The target is a FeoC-like transcriptional regulator from Chromatiaceae.

Target sequence: MLADVRAYLRERPLASLQDIALHLKVPPEVAQELCAVWVRKGRAERIDCASGCANCQLCQGPPAELYRWRD

Starting antibody Fv, numbered sequentially along each chain: VH: EVKLQQSGAELARPGTSVKLSCKASGYTPNVIGVQWIKQRPGQGLEWIGAVFPFSGRTRFSQKFKGKATLTADKSSSTAYMQLSSLSSEDSAVYFCARLELDDEDPLAMGAAYWGQGTSVTVSA VL: DIVMTQSQKFMSTSIGDRVSITCKASQNVYTFVAWYQQKPGQSPKLLIYSSSNRYTGVPDRFIGSESGTDFTLTISNMQSEDLADYFCQQYYQSPYAFGAGTKLELK

Predicted structure:
């Protein structure tokens, strides 16, 4: 599962939590916990668009929790 | 086989608090979260909430916000639920159920592992 | 919050019959639905996950299916040990609500 998250995020510039959850076939809150592991390790970045992102060229559309891989 | 062992039955007075525990066997490295379920005698299953031990994040049904507090101790593989301000409405059996990752049985399985339940009785 | 509706509280059946228990989600939960069996004094036991996958050790007579937001647990060739309470649960979005349950009884 952790390696699946890494592979999914590395194949694209940005992914929503919902897309990650559906890809992994796990609930969004489980996907969030998995992503939190990579974020704590400094290998992924969480981008929270719910509260009005100040530099939000990444936050297109409805409020969303987004992730991207950081190599 | 993995088992969830819950703490023993509780007898409590109204207005007090109880803390229930749910301990997994020591070989459960894939646990991602623990959910808690209430069942009153002869009634259905009521989802209380869940704790996600890595982040410490919790989620609750609105009915149980302020009633239940969920914590987890990763080092002991034990999850806890504290019920506060007890009333007769809180008398029930409380189950814990695991959210786990397994390479062969992914967490998309719902709640595959359940504790045996803890009976809480609140008497005036 | 997502509500799971099991419209039949009781269902009368006979040994050998085909029984279908339904559960309707109030909004899209994709495939994140589980079915549980519970007998008196016991913890629930997982039967079906991801709407249609049988859990390990569950007999082939238990069949899960979906159509949109309608989920069905079917028991082909009902056995005496299948007399129990059955619950659906959605686990797509918290609160991970259960249906109210359906009790299978003999006619």
């Amino acid at each position: 599962m952790l390696a699946d998250v890494r592979a999914y995020l590395r194949e694209r510039p940005l992914a929503s939590l919902q897309d990650i959850a559906l890809h992994l076939k796990v609930p969004p809150e489980v996907a969030q916990e998995l992503c939190a592991v990579w974020v704590r390790k400094g290998r992924a970045e969480r981008i929270d668009c719910a509260s009005g992102c100040a530099n939000c060229q990444l936050c297109q559309g409805p409020p969303a929790e987004l992730y991207r891989w950081r190599d | 086989e993995v088992k969830l062992q819950q703490s023993g039955a509780e007898l409590a007075r109204p207005g007090t608090s109880v803390k229930l525990s749910c301990k997994a066997s020591g070989y459960t490295p894939n646990v991602i979260g623990v959910q808690w379920i209430k069942q009153r005698p002869g009634q259905g299953l009521e989802w209380i909430g869940a704790v996600f031990p890595f982040s410490g994040r919790t989620r609750f049904s609105q009915k149980f916000k302020g009633k239940a507090t969920l914590t987890a101790d990763k080092s002991s593989s034990t999850a806890y639920m504290q019920l506060s301000s007890l009333s007769s409405e809180d008398s029930a059996v409380y189950f814990c159920a695991r959210l786990e990752l397994d390479d062969e049985d992914p967490l998309a399985m719902g709640a595959a592992y359940w504790g045996q339940g803890t009976s809480v009785t609140v008497s005036a | 919050d997502i509500v799971m509706t099991q419209s039949q509280k009781f269902m009368s059946t006979s040994i050998g019959d085909r029984v279908s228990i339904t559960c309707k989600a109030s909004q899209n939960v994709y495939t994140f639905v589980a079915w549980y069996q519970q007998k008196p004094g016991q913890s629930p036991k997982l039967l079906i996950y991801s709407s249609s996958n049988r859990y390990t050790g569950v007999p082939d007579r238990f069949i899960g299916s979906e159509s949109g937001t309608d989920f069905t647990l079917t028991i082909s060739n009902m056995q005496s040990e299948d007399l129990a309470d059955y619950f659906c649960q959605q686990y797509y979005q918290s609160p991970y609500a259960f249906g109210a349950g359906t009790k299978l009884e003999l006619k």

Every structure and every change in binding described here is computed, not measured.

The first variant, heavy Pro106Lys in CDR-H3, makes predicted binding stronger. Proline only grazes target Met1, while the longer lysine also brushes target Leu24, Lys25 and Val26. These faint contacts do not explain the gain, especially as heavy Leu101 leaves target Leu34 and light Tyr30 loses its hydrogen bond to target Gln18. Removing the rigid proline may let the loop settle differently. This variant becomes the running best, and heavy Lys106 is carried forward.

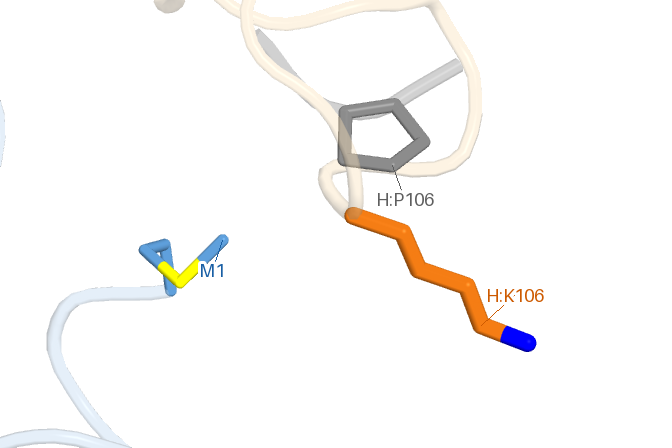
Heavy Pro106Lys beside target Met1, with the old side chain gray, the new one orange and the target blue. The close-ups each come from a single predicted structure, whose polar contacts are dashed; the discussion ignores those that don't recur across predictions.

With heavy Phe52Trp/Phe54Val/Arg59Ser/Leu101Ser, predicted binding is weaker than for the running best. In CDR-H2, tryptophan adds packing against target Val30, but valine no longer reaches target Arg40, and serine cannot replace the arginine's salt bridge to target Glu29, although heavy Arg57 forms one instead. In CDR-H3, shortening the leucine loosens contact with target Met1. Heavy Ile32 also loses its packing, so several losses probably outweigh the gains.

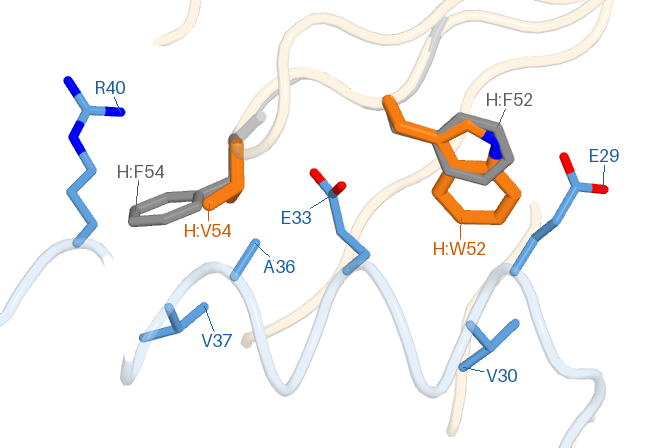
Heavy Phe54Val and Phe52Trp with target Glu29, Val30, Glu33, Ala36, Val37 and Arg40.

Light Tyr91Leu, in CDR-L3, leaves predicted binding much weaker. Tyrosine rests against target Pro27, a common pairing of aromatic ring and proline, whereas leucine hardly reaches it. The effect spreads to the other chain: heavy Phe54 loses target Ala36 and Arg40, and heavy Leu99 loses target Val30. This suggests that the tyrosine helps position the target across both chains.

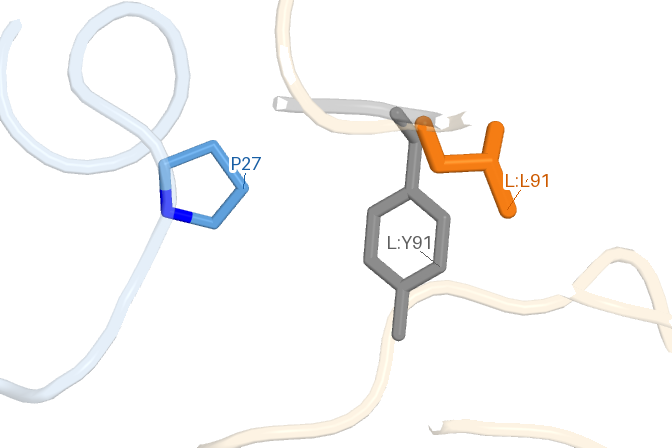
Light Tyr91Leu next to target Pro27.

Combining heavy Phe54Val/Lys106Pro with light Tyr91Gln/Tyr92Gln gives weaker predicted binding. The glutamines preserve packing against target Pro27 and Pro28, and light Gln92 adds a hydrogen bond to target Gln18. Valine, however, gives up the backbone hydrogen bond to target Glu33 and the ring's packing along that helix. The returning proline also undoes the earlier favorable mutation, so both heavy mutations are plausible causes.

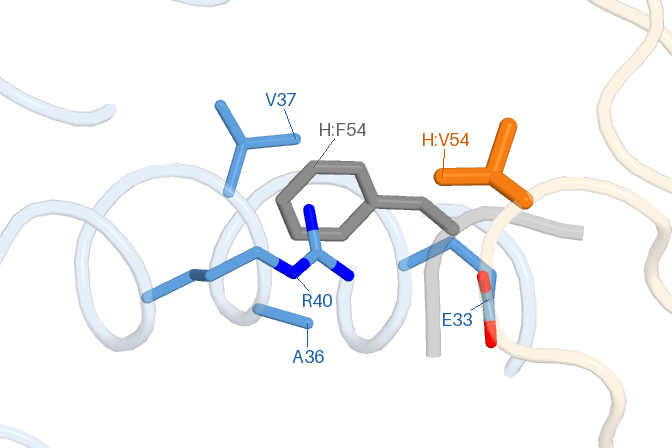
Heavy Phe54Val with target Glu33, Ala36, Val37 and Arg40.

For heavy Asp105Ser/Met109Gly with light Tyr55His/Tyr96Met, predicted binding comes out weaker. Heavy Asp105 hydrogen-bonds to the backbone of target Met1, and light Tyr96 to target Glu29. Neither replacement keeps its bond, and methionine has no hydroxyl to offer a carboxylate. The other two positions make little or no target contact before or after, which points to the lost polar bonds as a likely cost.

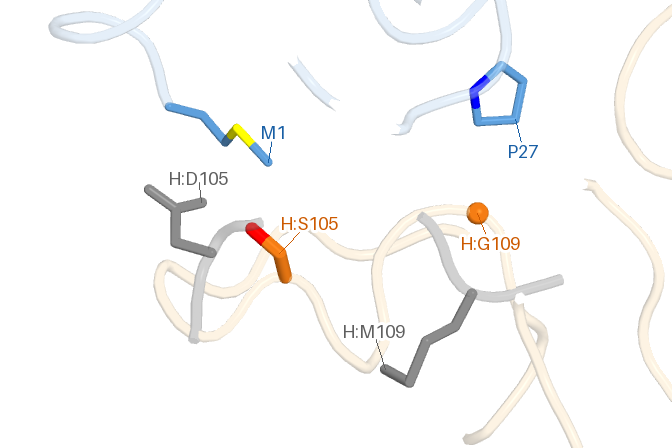
Heavy Asp105Ser and Met109Gly near target Met1 and Pro27, with the old binder laid onto the new pose.

Next comes light Tyr91Phe, and predicted binding is much weaker. Only a hydroxyl is removed, yet the ring slips from target Pro27, and heavy Phe54 and Leu99 lose the same packing as they do with light Leu91. An aromatic ring alone therefore seems insufficient. The hydroxyl may hold the side chain in place, though no hydrogen bond to the target accounts for its importance.

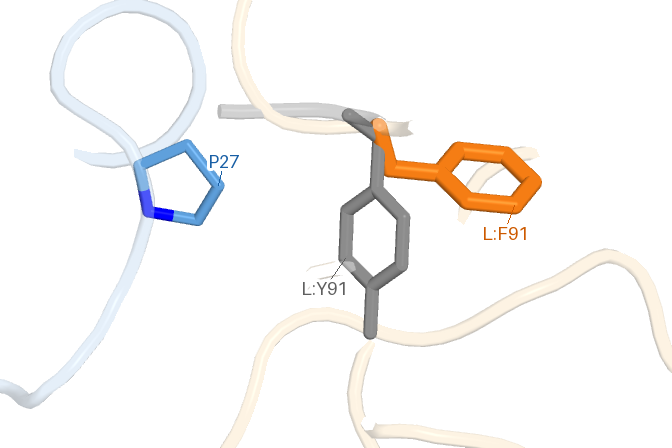
Light Tyr91Phe next to target Pro27.

Heavy Ile32Leu/Ser55Pro/Leu107Arg plus light Tyr91Asn makes predicted binding much weaker. No reliable pose emerges, so only the old contacts offer clues. Heavy Ile32, in CDR-H1, lies against target Val30, Glu33 and Leu34. Heavy Ser55 bonds to target Glu33 through both backbone and side chain, and proline can donate neither hydrogen bond. The new arginine might also repel target Lys25, and the sensitive light Tyr91 is gone.

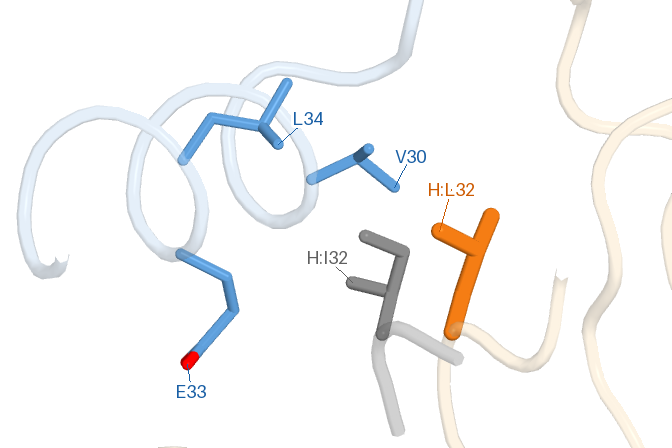
Heavy Ile32Leu with target Val30, Glu33 and Leu34.

The single CDR-H3 mutation heavy Leu101Arg gives much weaker predicted binding. Arginine keeps the packing against target Met1 and adds a salt bridge to target Asp4. Meanwhile, heavy Ile32 loses target Glu33 and Leu34, and heavy Phe54 loses its backbone bond to that glutamate. An attractive new charge pair can apparently cost more elsewhere than it earns locally.

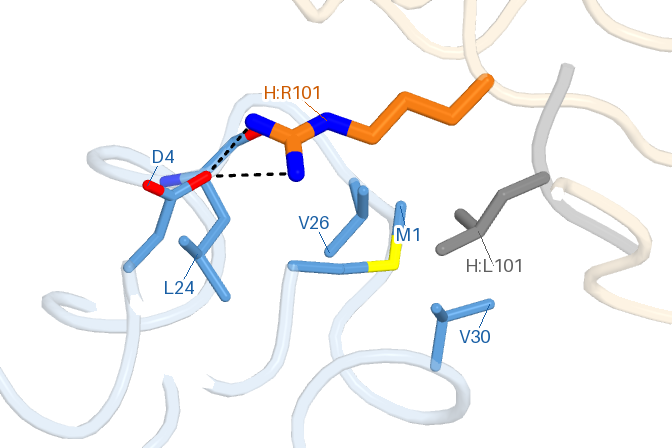
Heavy Leu101Arg among target Met1, Asp4, Leu24, Val26 and Val30.

With heavy Ile32Arg/Phe54Ile/Ser55Gly/Leu101Val, predicted binding is far weaker. The complex is too uncertain for new contacts to be read. Arginine brings a charge to a position that faces the hydrophobic target Val30 and Leu34, while glycine removes the hydroxyl that bonds to target Glu33. Either could unsettle the interface, as could the smaller side chains at heavy positions 54 and 101.

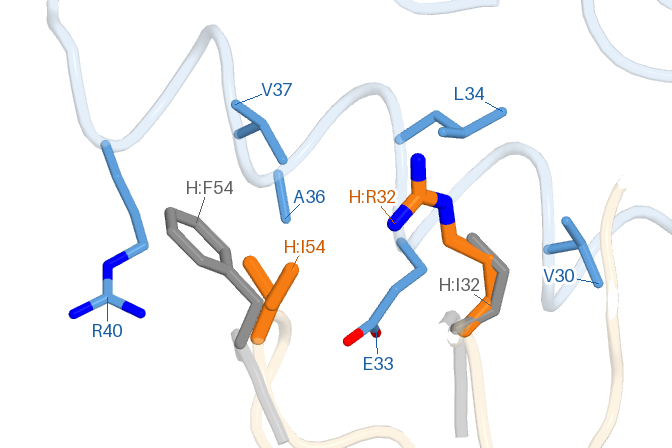
Heavy Phe54Ile and Ile32Arg with target Val30, Glu33, Leu34, Ala36, Val37 and Arg40.

A variant carrying heavy Phe52Gly/Pro53Ala/Lys106Leu and light Tyr92Gly shows much weaker predicted binding. Leucine settles against target Met1, and alanine gains a backbone hydrogen bond to target Glu33. The glycines, however, remove the rings that cover target Glu29 and Glu33 on the heavy side and target Pro28 on the light side. Lost packing and more flexible loops probably dominate.

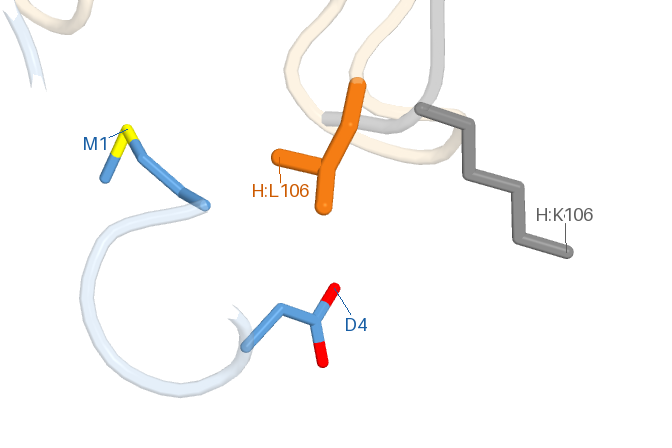
Heavy Lys106Leu near target Met1 and Asp4.

Heavy Ser55Leu/Leu99Phe/Leu101Asp/Leu107Thr weakens predicted binding. Heavy Leu55 keeps the backbone bond to target Glu33 but trades the serine's side-chain bond for packing against target Glu33 and Ala36. Phenylalanine, despite its size, loses the contact of heavy Leu99 with target Val30. Aspartate bonds to the backbone of target Met1 and threonine meets target Lys25, but these additions appear not to compensate.

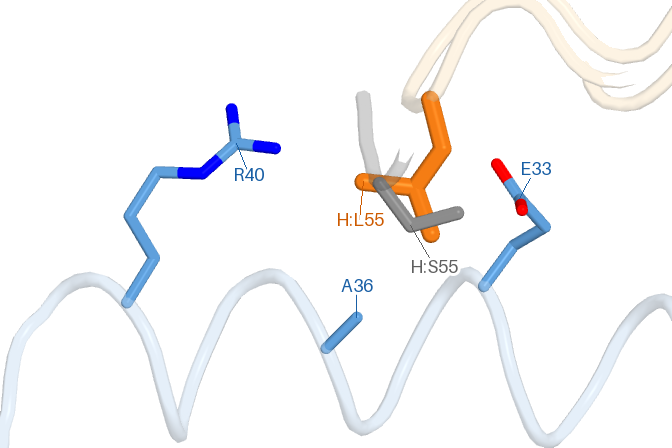
Heavy Ser55Leu with target Glu33, Ala36 and Arg40.

When heavy Phe54Leu is tried alone, predicted binding is weaker. Leucine retains the contacts with target Glu33 and Val37 and adds a backbone hydrogen bond to target Arg40. It no longer packs against target Ala36 or Arg40, and heavy Ile32 loses target Leu34. Staying hydrophobic is evidently not enough to replace the ring here.

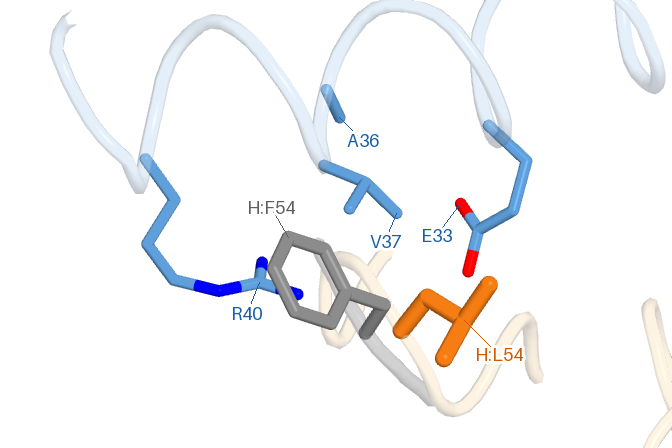
Heavy Phe54Leu beside target Glu33, Ala36, Val37 and Arg40.

Pairing heavy Arg59Lys/Asp105Ser with light Phe32Arg/Tyr96Arg results in much weaker predicted binding. The variant cannot be placed on the target with confidence. Light Phe32, in CDR-L1, normally covers target Lys25, Val26 and Pro27, where arginine would meet a like charge and nonpolar surface. The other mutations alter partners of target Glu29 and Met1, and offering that glutamate more positive charge does not rescue the combination.

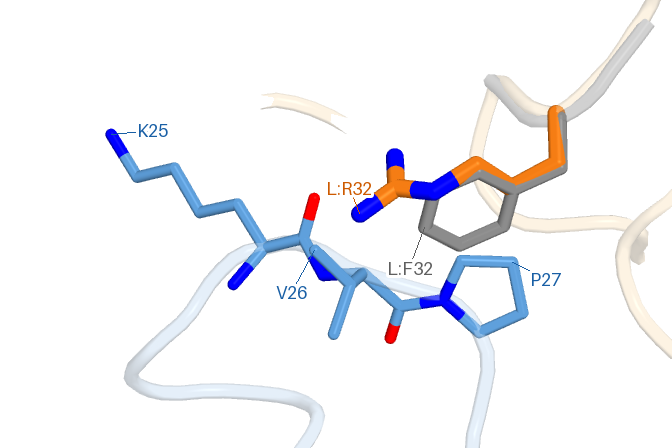
Light Phe32Arg with target Lys25, Val26 and Pro27, the variant laid onto the earlier design's pose.

Heavy Phe52Asn, in CDR-H2, makes predicted binding far weaker. The ring lies across target Glu29 and Glu33, whereas the small amide only skims the latter. Heavy Ile32 loses packing and heavy Phe54 loses its backbone bond to target Glu33, and new contacts from heavy Ala108 and light Tyr30 do not make up for it. The ring likely supports its neighbors while covering the glutamates' nonpolar stems.

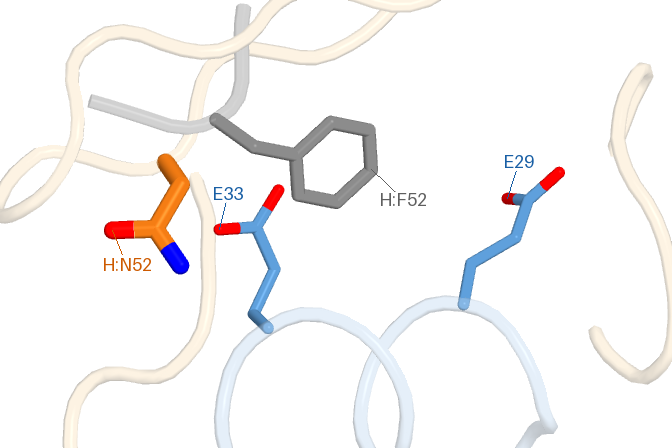
Heavy Phe52Asn with target Glu29 and Glu33.

With heavy Val34Thr/Phe54Asn/Asp102Ser and light Gln93Thr, predicted binding is stronger. Heavy Asn54 keeps the contacts with target Glu33 and Val37, exchanging packing against target Ala36 and Arg40 for a backbone hydrogen bond to that arginine. Elsewhere, heavy Leu101 regains target Leu34, and heavy Phe52 leaves target Glu29. A polar amide may suit these charged surroundings, but heavy Leu54 makes the same contacts and fares worse, so contacts alone do not explain the gain. The other mutated residues touch the target faintly or not at all, yet could act indirectly, and no single mutation can take the credit. All four enter the running best.

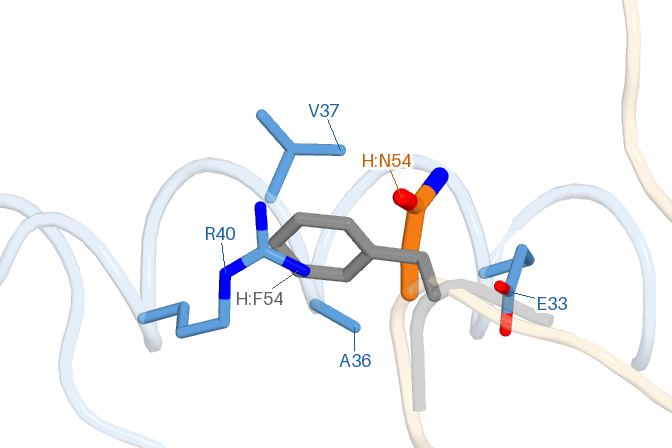
Heavy Phe54Asn with target Glu33, Ala36, Val37 and Arg40.

The overall best design carries heavy Val34Thr/Phe54Asn/Asp102Ser/Pro106Lys and light Gln93Thr. Its predicted binding is much stronger than that of the starting antibody, and its interface is modelled with moderate confidence.

Final sequence: VH: EVKLQQSGAELARPGTSVKLSCKASGYTPNVIGTQWIKQRPGQGLEWIGAVFPNSGRTRFSQKFKGKATLTADKSSSTAYMQLSSLSSEDSAVYFCARLELSDEDKLAMGAAYWGQGTSVTVSA VL: DIVMTQSQKFMSTSIGDRVSITCKASQNVYTFVAWYQQKPGQSPKLLIYSSSNRYTGVPDRFIGSESGTDFTLTISNMQSEDLADYFCQQYYTSPYAFGAGTKLELK

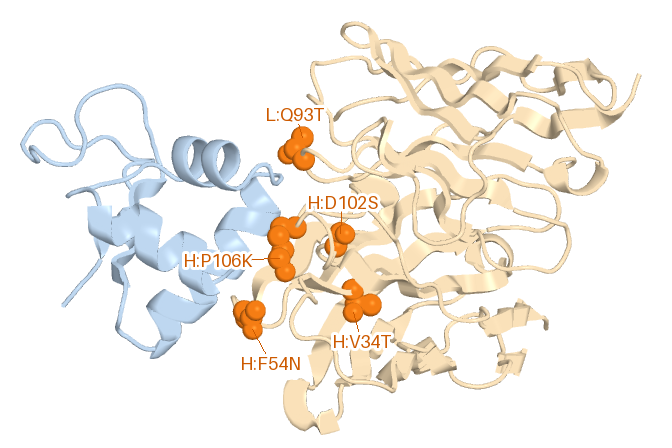
The whole final complex, with the target pale blue, the binder pale orange and side chains that differ from the start as orange spheres.

The predictions favor a binder that grips the target's Lys25 to Pro27 loop and the helix that follows. On the light chain, this means aromatic packing from Phe32 and Tyr92, and specifically tyrosine at position 91. Target Glu29 is served by a salt bridge from heavy Arg59 and hydrogen bonds from light Ser94 and Tyr96. Around target Glu33, the favored arrangement is nonpolar heavy Ile32, aromatic heavy Phe52, the hydroxyl of heavy Ser55 and backbone bonds from CDR-H2. Near target Met1, leucine is preferred at heavy 101, and lysine over proline at heavy 106. Heavy 54 accepts asparagine, at least alongside its companion mutations. The predictions disfavor shrinking heavy Phe52, replacing light Tyr91, placing arginine at heavy 101, and gaining peripheral contacts at the expense of those on the target helix.